Client: The target is a HIT domain-containing protein: MVDDCIFCKIIAGDIPSSKVYEDEEILAFLDISQVTPGHTLVVPKKHARNLLEMDETATAQLFARVSKVAKKVEAATQAKGMNIISNMEEVSGQTVFHTHIHIIPRYSDQDELAISFTEHEPNFDQLATLADKIQNS

The starting minibinder is: GGDDDDDLRRIEEMIEEIKEFMEEIRELSRRDKEDAIFIIDLFTYAYWILYFYKLLKDEDDDDDRKLLKKFLKRALKAFEYHMERFERRLSQ

The two are predicted to dock like this:
């Protein structure tokens, strides 16, 4: 369907990958970058731009397999923990526009993966207003 | 012929640009702990492009080489856009 999508080519078998799990709906394979040992991608076989374009049934199927694959990765690597990351749209860093879930095993606080943010003072009135806005959207 | 040679040269130039870009990001990450969430997808894509280029170099069949070049040119164009976006982010 999407000729320019590298993940669709991997799913079709046109590009080799190191597969760790596959069923009729889902493919999981190692990310070549290996941010940490065992870094894995879990993708739906049906092309979707990201999670925002997937229906609830497809999303549930995906995350059930994310959990299953994460357990397999933990058992194989003896990871002490994991991060699950999925970027949605360019502003968040998404560069491959096919839904993919990163499973990143963690082994110590000395891992080469760091997440940073700028702290700011809480605004509790603003939180209540924003929560109401989201609840009613 | 000449057009194919020009295509390959352009591809190789862009591959070298990607490698230099990745090295710059690695250096920034070592010093300043760049936002891993933003970088992780960029490196995922970059490494698949580099792998696709390796497949092209190792492919002996002319038809398969032509197909790989077509896919690689499209992927490189998309990645160039993302490099430019990342560079603009750094300047803010």
């Amino acid at each position: 369907m999407v000729d320019d999508c590298i993940f669709c080519k991997i799913i079709a078998g046109d590009i080799p990958s190191s597969k760790v799990y596959e069923d009729e709906e889902i493919l999981a394979f190692l990310d070549i970058s290996q941010v940490t040992p065992g870094h894995t991608l879990v993708v739906p076989k049906k092309h979707a731009r990201n999670l925002l374009e997937m229906d609830e049934t497809a999303t549930a199927q995906l995350f059930a397999r994310v959990s299953k694959v994460a357990k397999k990765v933990e058992a194989a690597t003896q990871a002490k923990g994991m991060n699950i990351i999925s970027n949605m749209e360019e502003v968040s860093g998404q560069t491959v526009f096919h839904t993919h879930i990163h499973i990143i095993p963690r082994y110590s606080d000395q891992d080469e993966l760091a997440i940073s943010f700028t702290e700011h003072e809480p605004n509790f009135d603003q939180l209540a207003t924003l929560a109401d806005k989201i609840q009613n959207s | 012929g000449g057009d194919d040679d020009d295509d390959l040269r352009r591809i190789e130039e862009m591959i070298e640009e990607i490698k230099e870009f990745m090295e710059e990001i690695r250096e920034l990450s070592r010093r300043d702990k760049e936002d891993a969430i933003f970088i992780i997808d960029l490196f995922t894509y970059a490494y698949w492009i580099l792998y696709f280029y390796k497949l092209l170099k190792d492919e002996d069949d002319d038809d398969d080489r032509k197909l790989l070049k077509k896919f690689l040119k499209r992927a490189l164009k998309a990645f160039e856009y993302h490099m430019e976006r990342f560079e603009r982010r750094l300047s803010q």

All structures and binding outcomes here are computational estimates, not measurements.

I'm worried D41S, Y45W and Y47V might wreck binding. Should I be?

Consultant: Yes, predicted binding falls sharply, with no reliable placement of the mutant. Originally, on the binder's second helix, D41 hydrogen-bonds to target H100 and H102, Y45 meets target I6, T95 and V96, and Y47 meets target I32 and S33. Serine may be too short to reach those histidines.

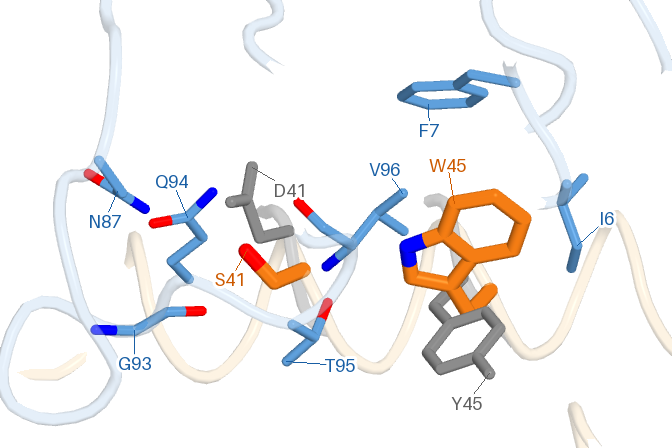
D41S and Y45W overlaid on the earlier pose near target N87, T95 and I6, with old side chains gray, new ones orange and target residues blue. Dashes in these pictures mark polar contacts in a single prediction; some don't hold up in repeat predictions, and the text doesn't count them.

Client: Is binding preserved with I40S, F71L and R74Y?

Consultant: No, it's predicted to be far weaker, and the pose is uncertain. Serine could leave a cavity where binder I40 nestles against target V35, H39, H102 and I104. On the third helix, tyrosine cannot reproduce R74's salt bridge to target D4.

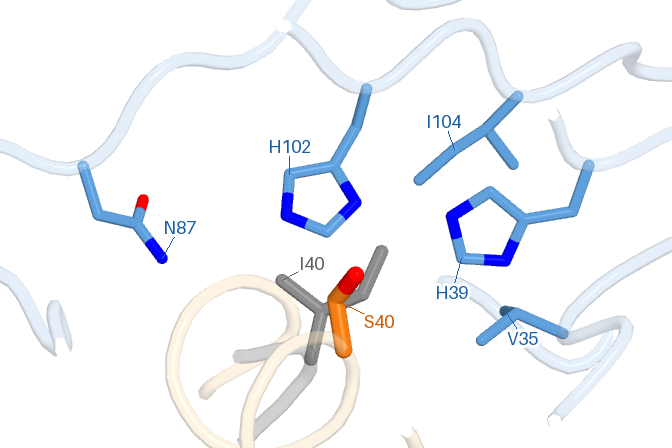
I40S with target V35, H39, H102 and I104.

Client: Does A36Y with I40Y and R85N outperform the reference, our best design so far?

Consultant: No, it badly underperforms in the prediction, without a dependable pose. Tyrosines may crowd the places binder A36 and I40 occupy against target L113 and I104, while asparagine lacks the charge R85 pairs with target E90.

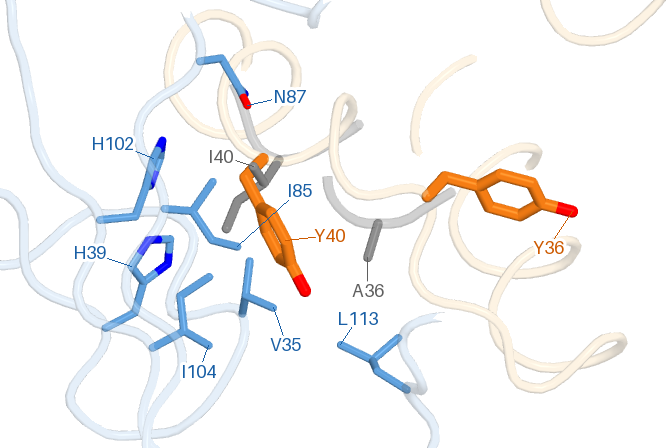
I40Y and A36Y with target V35, I104 and L113.

Client: Do F38R, I40L and Y47R leave binding unchanged?

Consultant: No, computed binding plunges, again with no trustworthy pose. Two binder aromatics become charged, including F38 beside target S92 and G93. Leucine keeps position 40 hydrophobic but branches differently. The effects can't be separated.

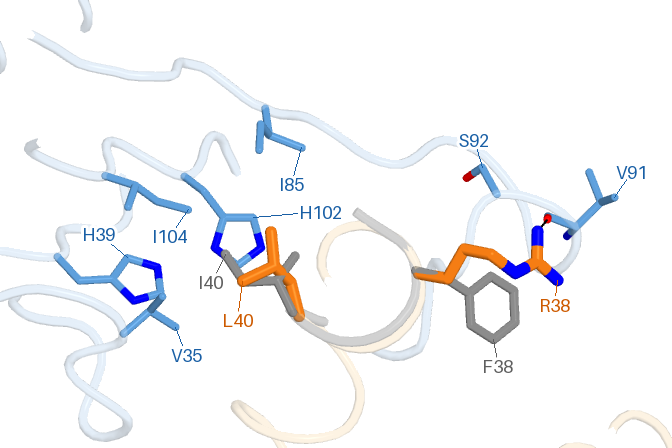
I40L and F38R with target V35, I104 and S92.

Client: Could A36K and Y47F cost the binder some grip?

Consultant: Yes, the predicted grip loosens. Binder K36 reaches target E112's backbone but loses alanine's backbone hydrogen bond to target A114, perhaps a poor trade. Binder F47 keeps tyrosine's partners, though without the hydroxyl.

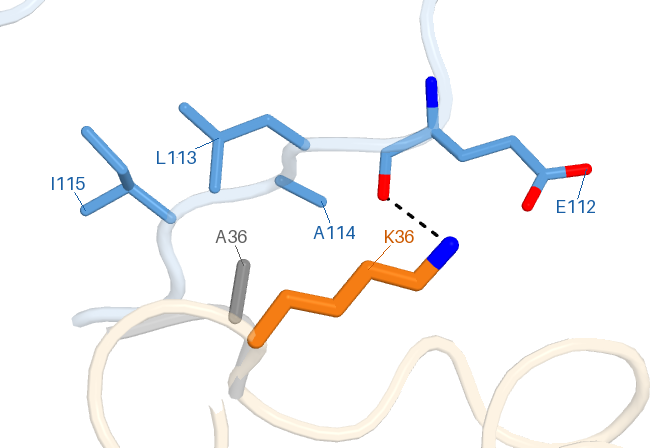
A36K with target E112, L113 and A114.

Client: Should I worry that A75V and A78K might wreck binding?

Consultant: No, they should enhance it, according to the prediction. Neither third-helix alanine holds a steady contact. Now binder V75 meets hydrophobic target I6, and binder K78 takes over from R74 in the salt bridge to target D4. Both pairings suit the chemistry, and this mutant becomes the reference.

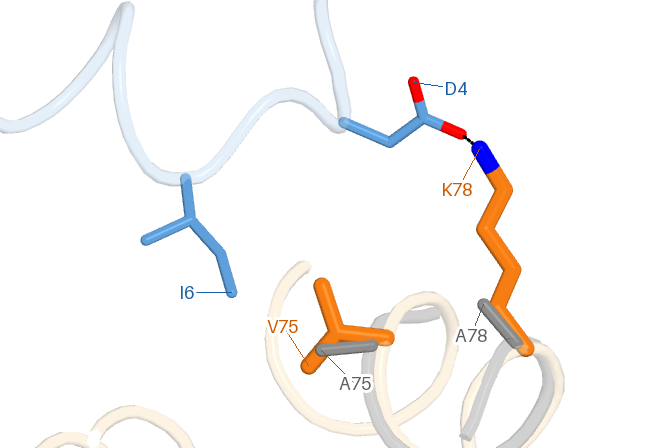
A75V and A78K with target D4 and I6.

Client: Is binding preserved with E34R and L42R?

Consultant: No, predicted binding is reduced. Binder loop position 34 only grazes the target either way. Binder R42 engages target T95 more than leucine does, but binder D41 loses touch with target N87, and binder R85 loses a hydrogen bond to target E90. Those losses may outweigh the gains.

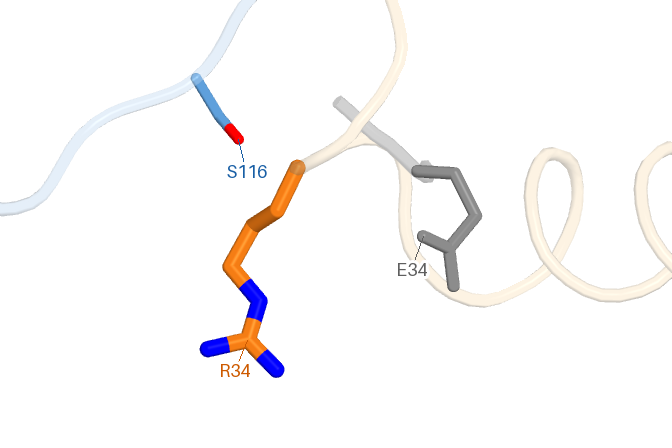
E34R near target S116, with the old binder overlaid on the new pose.

Client: Does A36M with F38L and Y45A beat the reference?

Consultant: No, it's predicted to underperform. Binder M36 keeps the backbone bond to target A114, but the smaller L38 loses target G93, and A45 loses target I6 and V96. Thinner coverage plausibly hurts.

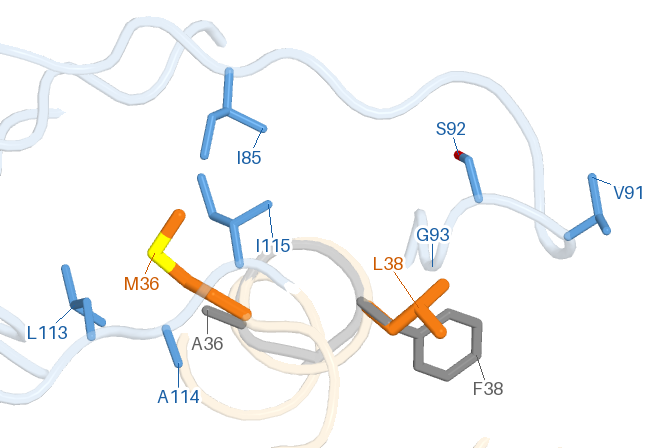
A36M and F38L with target L113, A114, S92 and G93.

Client: Do D35H and K78E leave binding unchanged?

Consultant: Yes, predicted binding is about the same, so the reference stays. Binder loop position 35 loses only faint contacts. Binder E78 abandons the salt bridge to target D4, suggesting that bridge is dispensable, perhaps offset by binder D41's added contact with target T95.

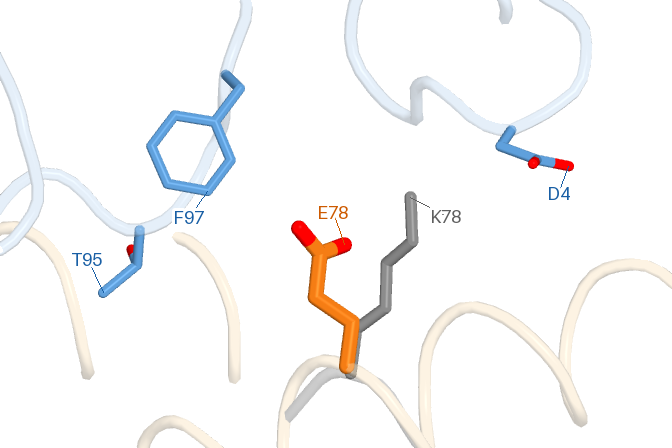
K78E with target D4, T95 and F97.

Client: Could D35Y and K78I cost some grip?

Consultant: Yes, the modelled grip weakens. Binder Y35 finds no lasting partner, and I78 touches target D4 without pairing charges. Binder A36 also loses its bond to target A114. The previous mutant tolerates losing both links, so they don't fully explain this.

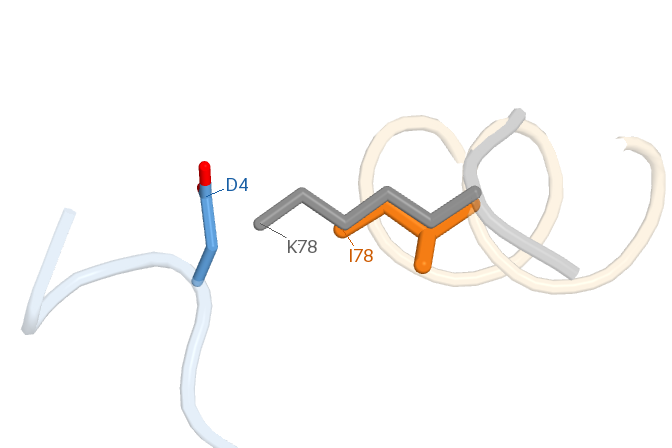
K78I with target D4.

Client: I'm worried K19R, F52D and K78S might wreck binding. Should I be?

Consultant: Yes, predicted binding worsens greatly, and no convincing pose emerges. Binder F52 covers target I6 and I15, a greasy surface likely to disfavor aspartate. Serine also removes binder K78's charge, while K19, on the first helix, has no steady contact to lose.

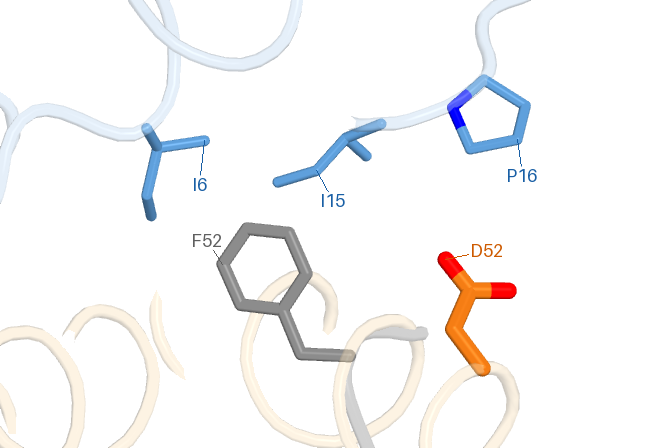
F52D overlaid on the earlier pose near target I6, I15 and P16.

Client: Is binding preserved with K33P, F38R and Y45E?

Consultant: Preserved and improved, the prediction says, making this the reference. Binder R38 trades phenylalanine's contacts for a hydrogen bond to target V91's backbone. Binder E45 keeps tyrosine's partners and hydrogen-bonds to target T95, while P33 brushes target A114 and may stiffen its own loop. The benefit is the group's, but F38R's earlier loss evidently depends on context.

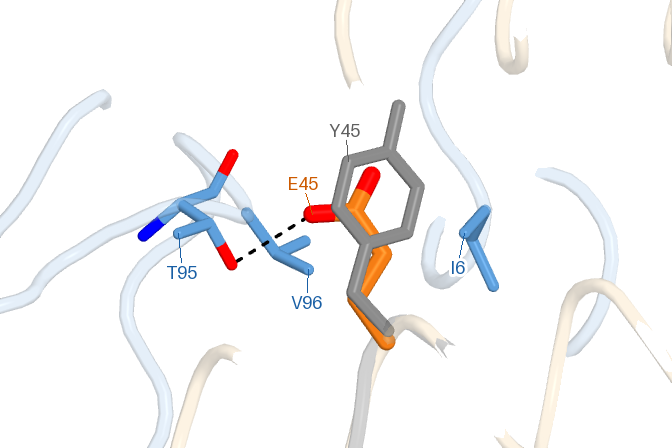
Y45E with target I6, T95 and V96.

Client: Does I18T with A36S and H82Y outperform the reference?

Consultant: Yes, it's predicted to, and it becomes the new reference. Binder S36 stays small and hydrogen-bonds to target A114's backbone. Binder Y82 gives up target T95 and F97, merely skimming G93, and T18 stays off the interface. Binder P33 and R38 gain contacts, so better seating may contribute.

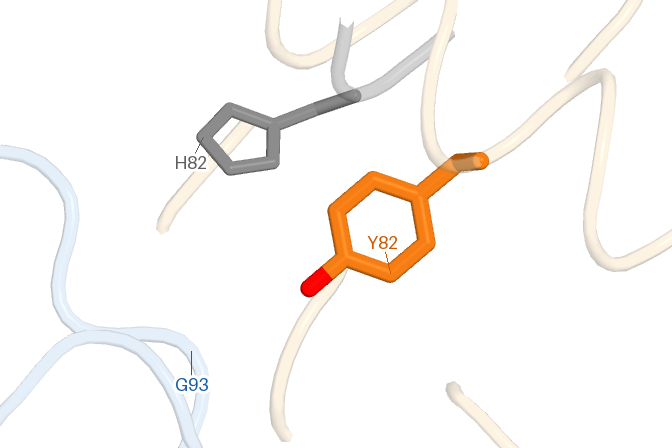
H82Y near target G93, with the old binder overlaid on the new pose.

Client: Do E20R and Y47H leave binding unchanged?

Consultant: No, predicted binding drops steeply. Binder position 20 stays clear of the target, and H47 still meets target I32 and S33. Binder R38 slips from target S92 and G93, and binder I40 from target L113, but the contacts hardly explain so large a fall.

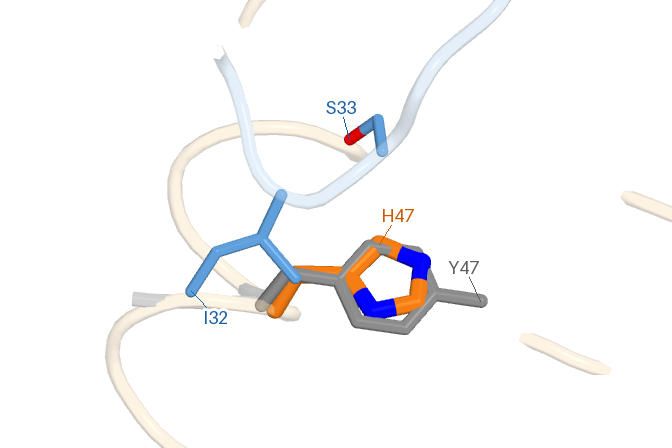
Y47H with target I32 and S33.

Client: Could I40L, L42H and Y51F loosen the grip?

Consultant: Yes, severely, in the prediction. Binder L40 exchanges target L113 for I85, while H42 and F51 keep their predecessors' partners. Every replacement of binder I40 so far accompanies a large loss, hinting that its shape matters, though it never changes alone.

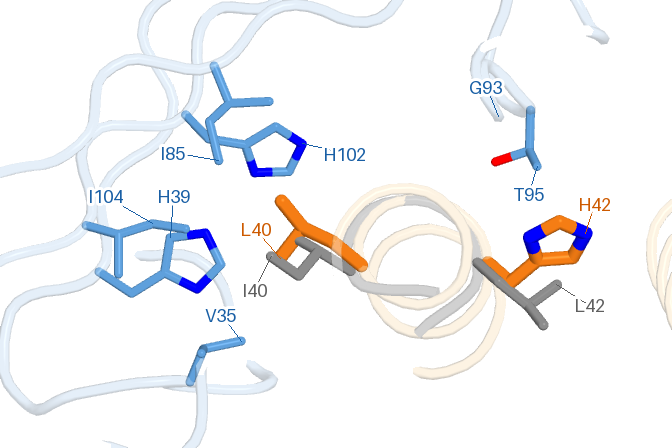
I40L and L42H with target V35, I85, I104 and T95.

Client: Should I fear that Y51D and L55W wreck binding?

Consultant: Binding is predicted to worsen, yes. Binder D51 keeps target I32 but loses I15 and P16. Binder W55 gains a hydrogen bond to target D14's backbone, yet also loses I15. Uncovering that hydrophobic patch probably costs more than the bond repays.

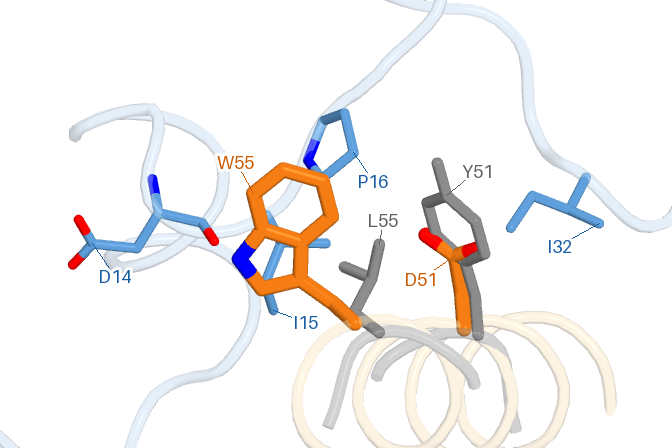
Y51D and L55W with target D14, I15, P16 and I32.

Client: Is binding preserved with E12R, Y51F and L67E?

Consultant: No, computed binding is greatly reduced. Binder E67 loses leucine's contacts with target D4 and K9, possibly repelled by D4, and R12 stays away from the target. Binder F51 keeps its neighbors, but both Y51F mutants fare badly, so the hydroxyl may matter in ways the contacts don't show.

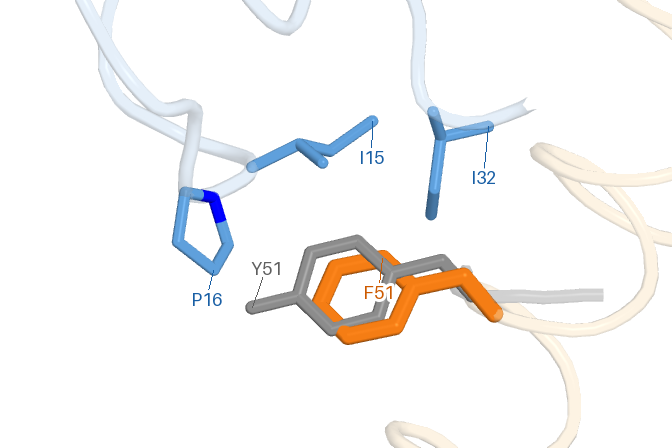
Y51F with target I15, P16 and I32.

Client: Does K19R with E80D outperform the reference?

Consultant: No, they're predicted to perform alike, and the reference stays. Both substitutions conserve charge at binder positions with no steady target contact. That also makes K19R an unlikely cause of the earlier loss alongside F52D.

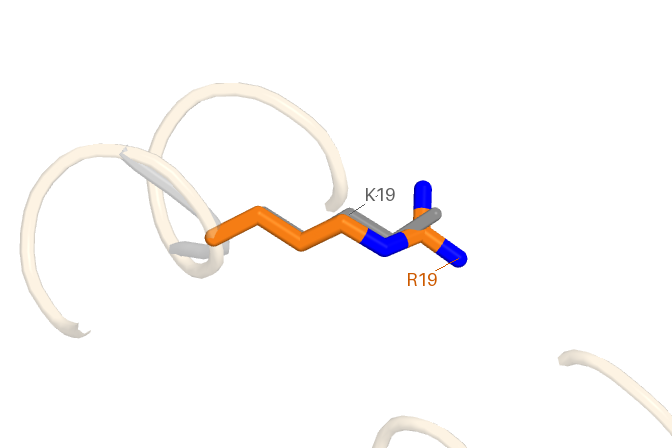
K19R, with no target residue close enough to draw.

Client: Do S36V, R38N and F71T leave binding unchanged?

Consultant: No, predicted binding goes down a long way. Binder V36 and N38 lose the hydrogen bonds to the backbone of target A114 and V91. Binder T71 gives up target D4 and I6, and nearby binder R74 loses its restored salt bridge to D4. Several anchors apparently weaken together.

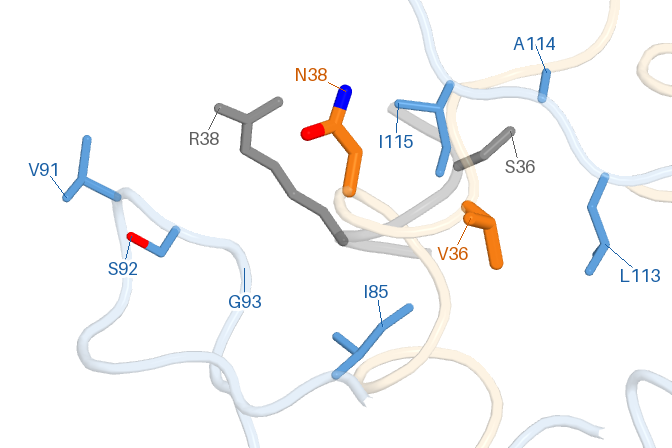
R38N and S36V with target V91, G93, L113 and A114.

Client: Which design is best overall, and what does this target want?

Consultant: The best carries I18T, K33P, A36S, F38R, Y45E, A75V, A78K and H82Y, with a confidently modelled interface and far better predicted binding than the start: GGDDDDDLRRIEEMIEETKEFMEEIRELSRRDPEDSIRIIDLFTEAYWILYFYKLLKDEDDDDDRKLLKKFLKRVLKKFEYYMERFERRLSQ

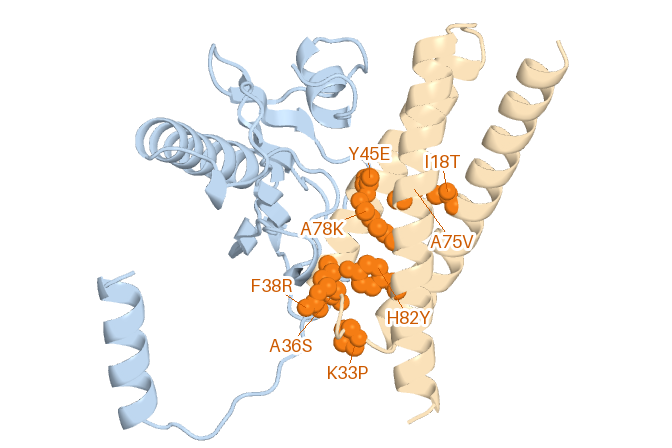
The final complex, target pale blue and binder pale orange, with substituted side chains as orange spheres.

Consultant: The predictions favor a second helix anchored by isoleucine at 40 against target V35, H102, I104 and L113, and aspartate at 41 bonding to target H100 and H102. Binder T44 hydrogen-bonds to target D31. Binder Y47, W48, Y51, F52 and L55 cover the largely hydrophobic surface around target I15, P16 and I32, although T44 and W48 are never varied.

They also favor a small residue at binder 36, arginine at 38 reaching target V91's backbone, and glutamate at 45 beside target T95. On the third helix, L67 and F71 supply hydrophobic contact, K70 and R74 pair with target D4, D64 pairs with target K9, and K78 now bonds to target T95.

They disfavor bulk at binder 36, replacing I40, Y47 or Y51 even conservatively, and acids at 51, 52 or 67. Since substitutions always come in groups, each single-position preference remains an inference.